Nanobody design against a gamma-glutamylcyclotransferase AIG2-like protein

The target was a bacterial gamma-glutamylcyclotransferase AIG2-like domain-containing protein.

Target sequence: MLYFAYGSNMDWEQMRQRCPSAKFVSIAKLKDYRFAIARTSHSRGCGSAGVLPQAGANVWGIVYEIDAKDFGPLDAAEDFVPGRGKNSYTRRECTVYADGDEGKTFLVSLYFPEVEENPPLPNAEYKRLIVGGARHWRLPQGYVVELERMKVAKDGKGRIRR

Starting nanobody, numbered sequentially along the chain: QVQLVESGGGLVQVGGSLRLSCVVSGSIRRLKFTGWYRQAPGKRREMVADINFDGTIDYAGSVKGRFTISRDNAKKTSYLQMNNVKPEDTGVYYCRLIRYGEYWGQGTQVTVSS

A model of the two together, with the target as the first chain:
């Protein structure tokens, strides 16, 4: 099964821990979406990434192949339960383009956020996973530069509500 | 199935030159991303140079102006030309290919002696 990661699961070490069966397939482009910090992640204590509809924009990420048995842990990490009415992220299928080549497509699963109006900032650790993963897999340099501009919480750690 | 074989390593004197080659065999028909990495004893593997899938070339600051990466798709070969080598260039050099998968070569030793 194919999974498209655009957030912290681009970090290879984290992805291997969550999904031991994961294999790198390709870098890919998701058309007509933009990257944003879209909601609170309680487990990270900071804002977390999402993709939001935007005509003409692109999100770059990683296509992994993973065994069906590893989707359970992945869903849990994204706070997604199939059929539940309230989830932090919802897994859906989309088309992405291998290496940005619109003549070569993958049908992938990815996680869409339940969007918050005023999400908190991400922390420095979370940003490092995203940017580090993007650099490791050599996403387009212009896209990596935009990710590097991500603002983080003032103390660099982020905060969760007690 | 896909194999990457580095060659051209060896002993080279400070200020000398060396050309590394990486031949790609198997089902890949066209190289897109190609990269060269190195690992010195006791250190982490680090990027030296790459050609991204859009043709953009990047170099580590420590090798800019001295090293040149290139590729020949007809021969399915990536090259690293190393000029004006320094002792800190000593290490095992690996080629990396990203094309519907990630592939690494076995490495070729480069030793810079004074």
């Amino acid at each position: 099964m194919l999974y498209f990661a655009y957030g912290s699961n681009m970090d290879w070490e984290q992805m291997r821990q969550r999904c031991p069966s994961a294999k790198f397939v390709s870098i890919a482009k998701l058309k007509d979406y933009r990257f944003a910090i879209a909601r609170t992640s309680h487990s990270r204590g900071c804002g977390s990434a999402g993709v939001l509809p935007q005509a003409g924009a692109n999100v770059w990420g990683i296509v992994y192949e993973i065994d069906a048995k590893d989707f359970g842990p992945l869903d849990a990490a994204e706070d997604f339960v199939p059929g539940r009415g309230k989830n932090s992220y919802t897994r859906r299928e989309c088309t992405v383009y291998a290496d940005g080549d619109e003549g070569k497509t993958f049908l992938v699963s990815l996680y869409f956020p339940e969007v918050e109006e005023n999400p908190p900032l991400p922390n420095a650790e979370y940003k490092r996973l995203i940017v580090g993963g993007a650099r490791h897999w050599r996403l387009p340099q212009g896209y990596v530069v935009e990710l590097e501009r991500m603002k983080v919480a003032k103390d660099g750690k982020g905060r969760i509500r007690r | 199935q896909v194999q990457l074989v580095e060659s051209g390593g060896g002993l080279v004197q400070v200020g000398g030159s060396l050309r590394l080659s990486c031949v790609v065999s198997g089902s890949i028909r066209r190289l897109k991303f190609t990269g060269w990495y190195r690992q010195a004893p006791g250190k982490r593997r680090e990027m030296v140079a790459d050609i991204n899938f859009d043709g953009t070339i990047d170099y580590a600051g420590s090798v800019k102006g001295r090293f040149t990466i290139s590729r020949d798709n007809a021969k399915k070969t990536s090259y690293l030309q190393m000029n004006n080598v320094k002792p800190e260039d000593t290490g095992v050099y690996y080629c990396r290919l990203i094309r519907y998968g990630e592939y690494w070569g076995q490495g070729t030793q480069v030793t810079v002696s004074s």

No experiments stand behind the structures or binding outcomes described here; all are predictions.

1. Upon Tyr100Trp, in CDR3 of the nanobody, the complex was predicted to form less readily. The tyrosine had only grazed the target's Val25, Ser26 and Lys104, and with tryptophan no reliable binding pose emerged. The larger ring may have been hard to accommodate beside these strand residues. Tyr100 was kept.

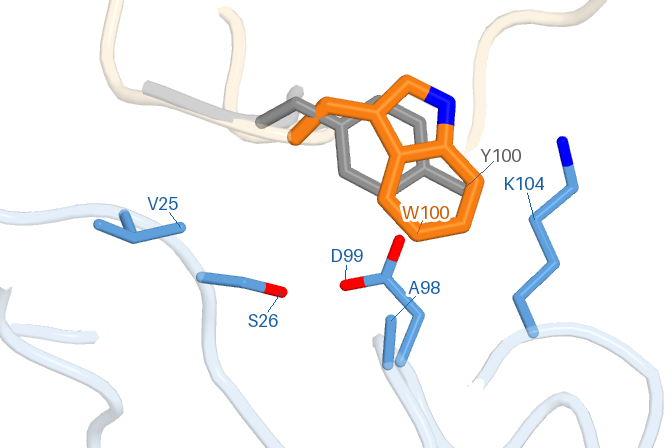
Tyr100Trp near target Val25, Ser26 and Lys104, with the old side chain gray, the new one orange and target residues blue. Only one of the repeated predictions is pictured each time, with dashes for its possible hydrogen bonds; the text goes by what most predictions agree on, which may be fewer bonds.

2. For the Phe33Asn mutant, in CDR1, predicted binding improved. Phenylalanine had rested against target Arg138, whereas asparagine made no lasting contact. However, the nanobody's Asp50, already a salt-bridge partner of Arg138, now also packed against it, so removing the ring may have let the charged pair settle together. This mutant became the parent sequence, the base for further replacements.

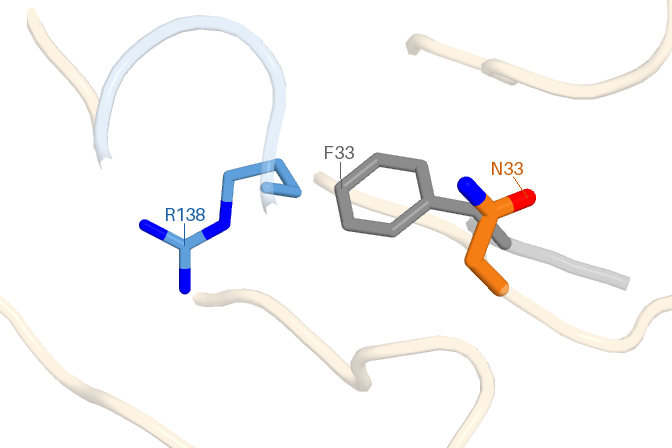
Phe33Asn beside target Arg138.

3. The Ile57Thr mutant, in CDR2, was compared with the parent sequence, and its computed binding was judged about equivalent. Neither side chain had a steady contact with the target, which probably explained why the added polarity mattered little. Ile57 stayed.

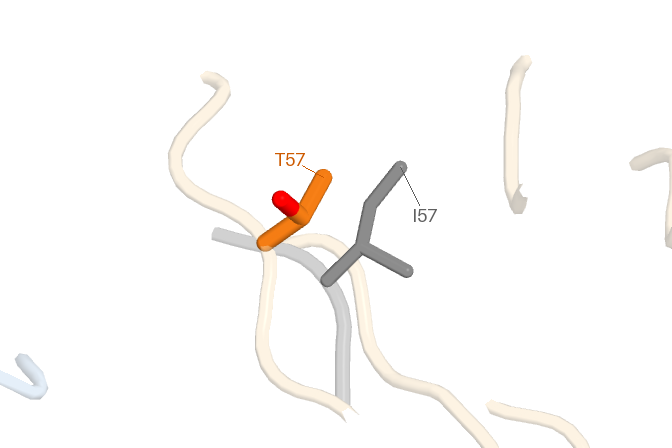
Ile57Thr, with no target residue close enough to be drawn.

4. Upon Gly101Trp, in CDR3, the modelled complex formed far less readily. Glycine had made a backbone-to-backbone hydrogen bond with Val25 in a target strand, and the mutant could not be placed with confidence. Such a bond brings two main chains close together, probably leaving little room for a bulky side chain. Gly101 was retained.

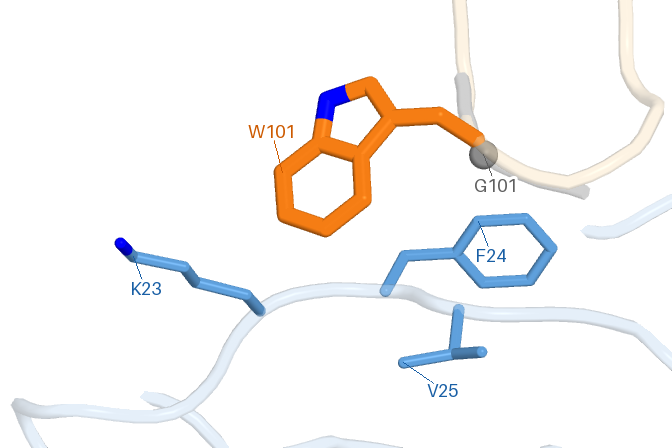
Gly101Trp laid onto the parent's pose, with target Lys23, Phe24 and Val25.

5. For Arg96Leu, also in CDR3, predicted binding deteriorated sharply. Arginine had donated a hydrogen bond to the backbone of His136, in a target helix, and the mutant had no dependable pose. Leucine is shorter and has no side-chain donor, so losing this bond was a likely cause. The parent sequence stood.

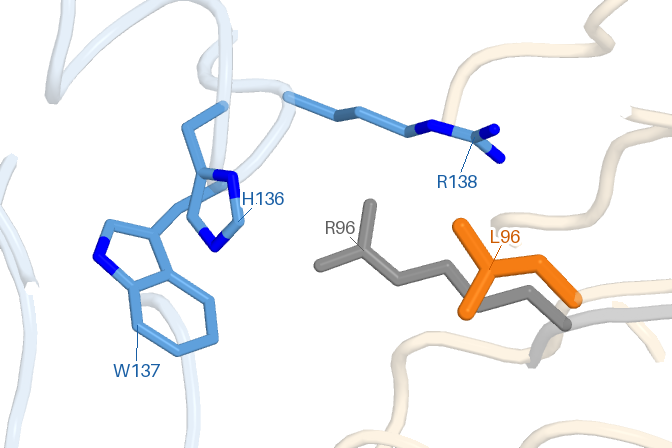
Arg96Leu with target His136, Trp137 and Arg138.

6. Set against the parent sequence, the CDR2 mutant Asp54Arg was judged far worse in computed binding. Aspartate had merely brushed target Pro140, yet arginine left the pose uncertain. So light a contact did not explain the loss, although the greater length or reversed charge may have disturbed the loop's fit. Asp54 remained.

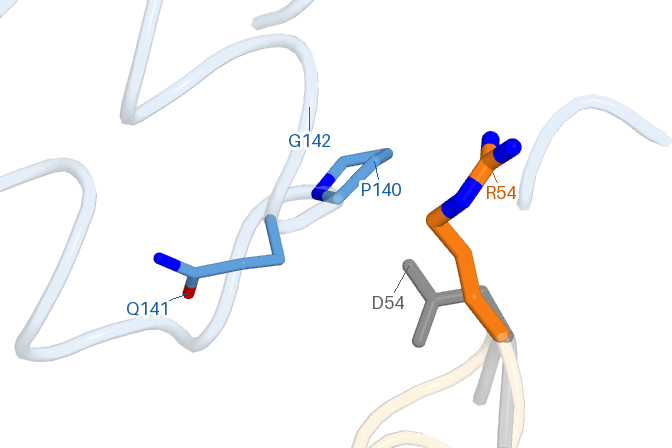
Asp54Arg laid onto the parent's pose, with target Pro140, Gln141 and Gly142.

7. Upon Asn52Thr, in CDR2, the complex was expected to form about as readily. Asparagine had hydrogen-bonded to the backbone of target Arg138 and Leu139 and leaned on Arg138, which the shorter threonine scarcely reached. A new hydrogen bond from the nanobody's Tyr100 to target Lys104 may have compensated. The replacement was not carried forward.

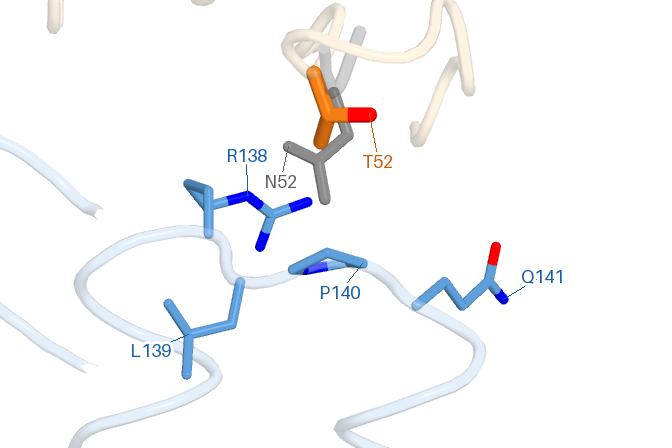
Asn52Thr beside target Arg138, Leu139, Pro140 and Gln141.

8. For the Thr34Val mutant, in CDR1, modelled binding improved. Neither residue engaged the target steadily, so the contacts offered no explanation. Valine has nearly the shape of threonine, with a methyl in place of the hydroxyl, and may have suited the nanobody's own packing better. Val34 joined Asn33 in the parent sequence.

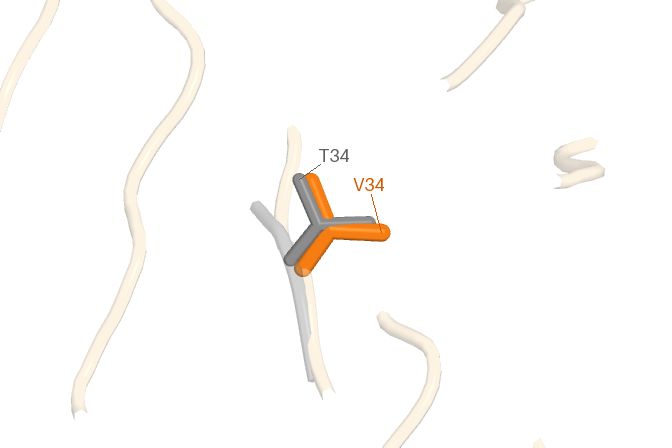
Thr34Val, with no target residue near enough to show.

9. The Arg99His mutant, in CDR3, was judged better than the parent sequence in predicted binding. Arginine had formed a salt bridge with the target's Asp99. Histidine instead lay against target Ile27 and Arg138 and hydrogen-bonded to the backbone of Trp137. Elsewhere, the nanobody's Asn52 lost its packing against target Arg138 and its bond to Leu139, and its Thr56 left target Gln141. A compact ring able both to pack and to hydrogen-bond apparently outweighed these losses. His99 was adopted.

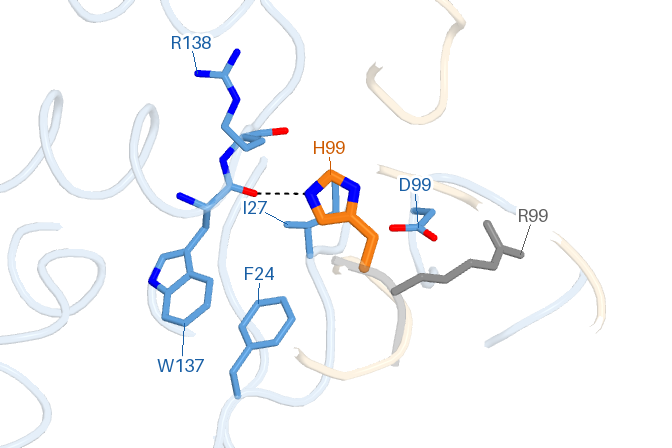
Arg99His among target Ile27, Asp99, Trp137 and Arg138.

10. Upon Ile98Arg, in CDR3, the complex was predicted to form far less readily. Isoleucine had contacted target Arg138, while arginine reached Phe24 and Trp137 and bonded to the Trp137 backbone. The nanobody's Tyr100 gained contact with target Phe106, but its Arg96 and His99 lost their bonds to the target backbone, and His99 left target Ile27. A positive charge beside aromatic residues and another arginine may have unsettled the loop. The replacement was dropped.

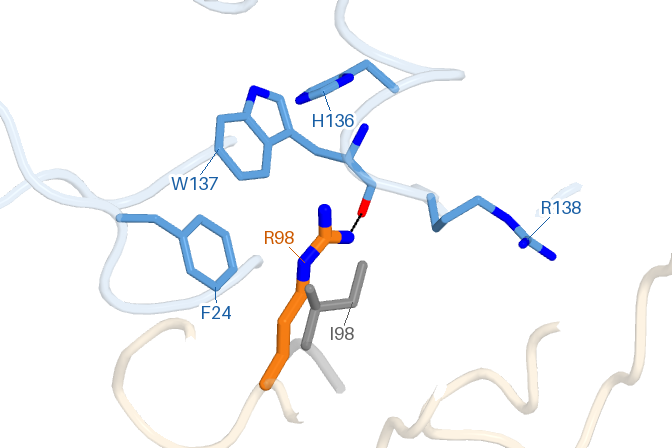
Ile98Arg with target Phe24, His136, Trp137 and Arg138.

11. For His99Lys, computed binding deteriorated greatly. Lysine restored the salt bridge to target Asp99 but gave up histidine's contacts with Ile27, Trp137 and Arg138. The nanobody's Asn52, Thr56 and Ile98 regained contacts with target Leu139, Gln141 and Phe24, respectively. This resembled the earlier arginine arrangement and suggested that a long cation suited the position less well, even with a salt bridge. His99 stayed.

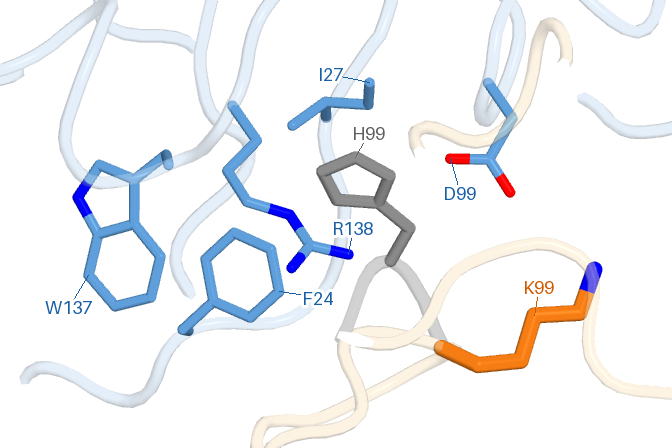
His99Lys among target Ile27, Asp99, Trp137 and Arg138.

12. The Asn33Thr mutant was compared with the parent sequence, and its predicted binding was judged worse. By this stage Asn33 touched target Arg138, and threonine did too, but the nanobody's His99 lost its hydrogen bond to target Trp137. Branching close to the backbone may have nudged CDR3 out of position. Asn33 was kept.

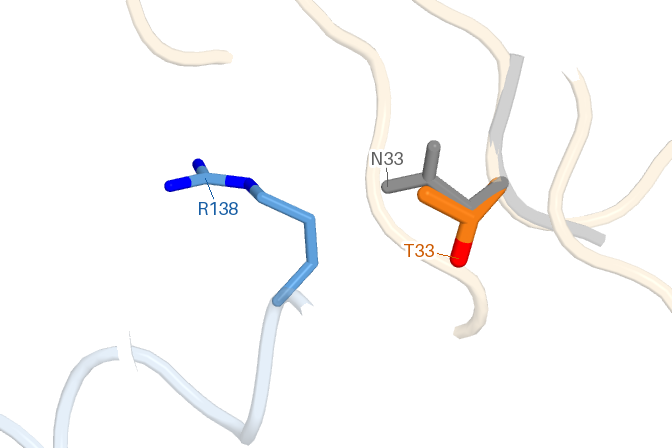
Asn33Thr beside target Arg138.

13. Upon Ile98Leu, the modelled complex formed more readily. Where isoleucine had met only target Arg138, leucine spanned Phe24, Trp137 and Arg138. The nanobody's Tyr100 and Glu102 gained contacts with target Phe106 and Phe24, respectively, although its His99 lost target Ile27 and the bond to Trp137. Moving the branch one carbon outward seemed to fit the same nonpolar volume better to this aromatic surface. Leu98 entered the parent sequence.

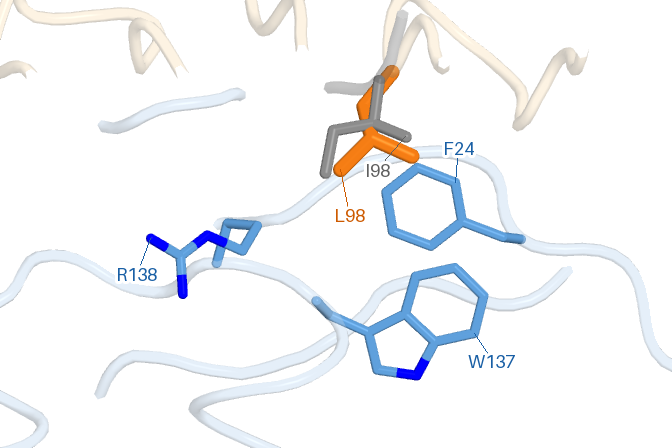
Ile98Leu with target Phe24, Trp137 and Arg138.

14. For the Leu98Ser mutant, predicted binding fell steeply. Leucine's packing across target Phe24, Trp137 and Arg138 gave way to a complex with no trustworthy pose. Serine was probably too small and polar to cover that surface, and Leu98 was retained.

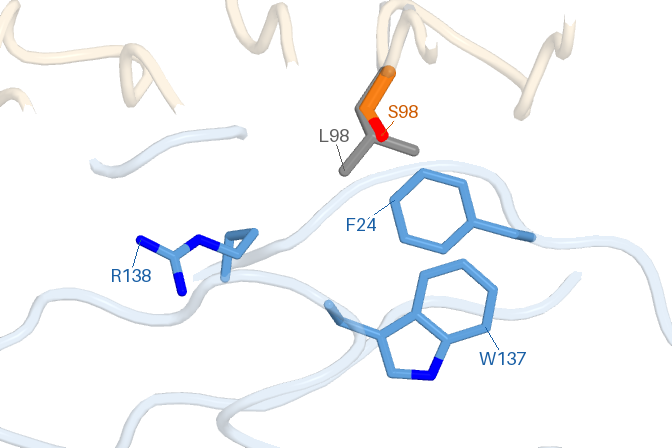
Leu98Ser with target Phe24, Trp137 and Arg138.

15. Against the parent sequence, Leu98Phe was judged far worse in modelled binding. Phenylalanine touched the same three target residues as leucine, but the nanobody's Arg96 lost its bond to target His136 and came near the like charge of Arg138. The nanobody's Lys32 and Glu102 also lost their packing against target Asp99 and Phe24, respectively. The larger ring presumably held its own contacts at its neighbours' expense. Leucine stayed.

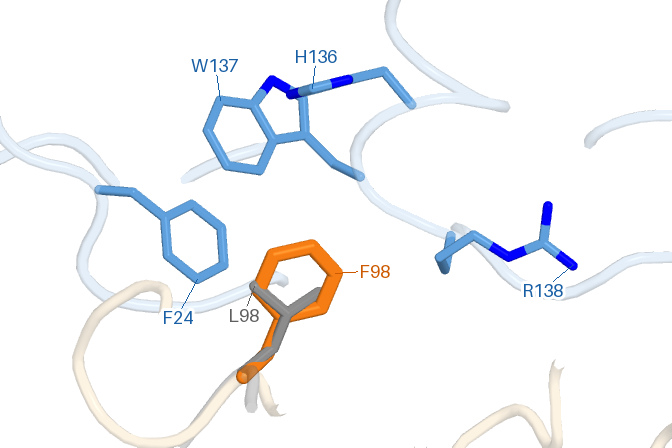
Leu98Phe with target Phe24, His136, Trp137 and Arg138.

16. Upon Glu102Leu, in CDR3, the complex was expected to form far less readily. Both side chains lay against target Phe24 and Trp137, and the only contact lost was between the nanobody's Leu98 and target Arg138. That hardly accounted for so large an effect, though glutamate's negative charge or unbranched stem may have mattered. Glu102 remained.

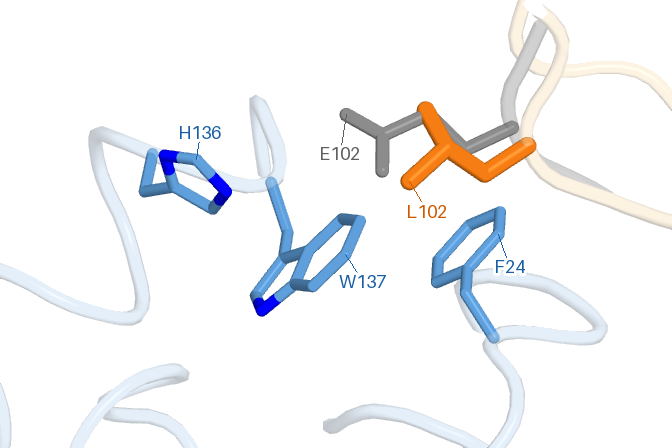
Glu102Leu near target Phe24, His136 and Trp137.

17. For the Glu102Asp mutant, predicted binding deteriorated. Aspartate kept the charge and the contact with target Trp137 but no longer reached Phe24, and the nanobody's Lys32 lost its packing against target Asp99. Charge alone therefore seemed insufficient, with glutamate's extra methylene supplying useful reach. The parent sequence was unchanged.

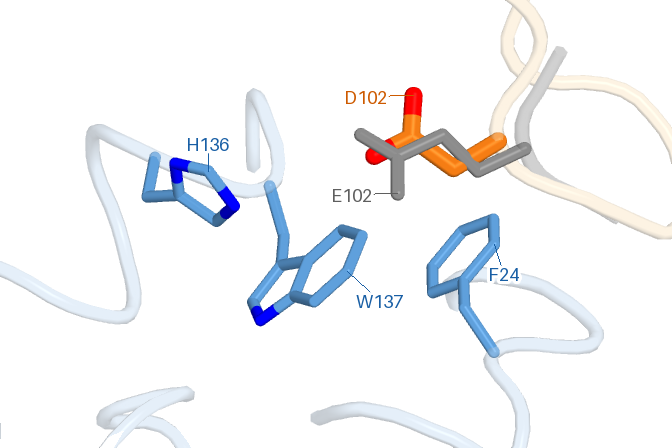
Glu102Asp near target Phe24, His136 and Trp137.

The best design overall carried Phe33Asn, Thr34Val, Ile98Leu and Arg99His. It was predicted to bind far better than the starting nanobody, through a confidently modelled interface.

Final sequence: QVQLVESGGGLVQVGGSLRLSCVVSGSIRRLKNVGWYRQAPGKRREMVADINFDGTIDYAGSVKGRFTISRDNAKKTSYLQMNNVKPEDTGVYYCRLLHYGEYWGQGTQVTVSS

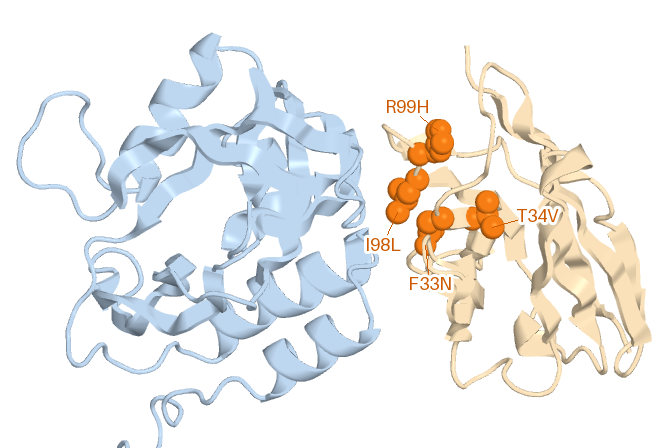
The whole final complex, with the target pale blue, the nanobody pale orange and side chains that differ from the start as orange spheres.

Taken together, the predictions favored a binder that surrounded target Arg138, with salt bridges from Asp50 and Asp58, packing from Met47 and Leu98, and a hydrogen bond from Asn52 to its backbone. The target's aromatic pair, Phe24 and Trp137, was best served by a medium-sized aliphatic residue, leucine, at binder position 98 and by the full length of glutamate at 102. The predictions also favored keeping two links to the target backbone: a long donor, Arg96, for His136, and a glycine at 101 for Val25. Around these, the binder's aromatic Phe53 covered target Ile27, Trp60, Asp99 and Pro140, its Tyr100 met target Lys104 and Phe106, and its Lys32 paired with target Asp99.

In supporting binder positions, the predictions preferred asparagine at 33, valine at 34 and histidine at 99, and tolerated threonine at 52 or 57. They argued against tryptophan at 100 or 101, arginine at 54, a long cation at 99, phenylalanine or threonine at 33, leucine at 96, leucine or aspartate at 102, and a charged, small polar or aromatic residue at 98. A new contact or salt bridge was not enough by itself to improve predicted binding, and had to be weighed against what changed across the rest of the interface.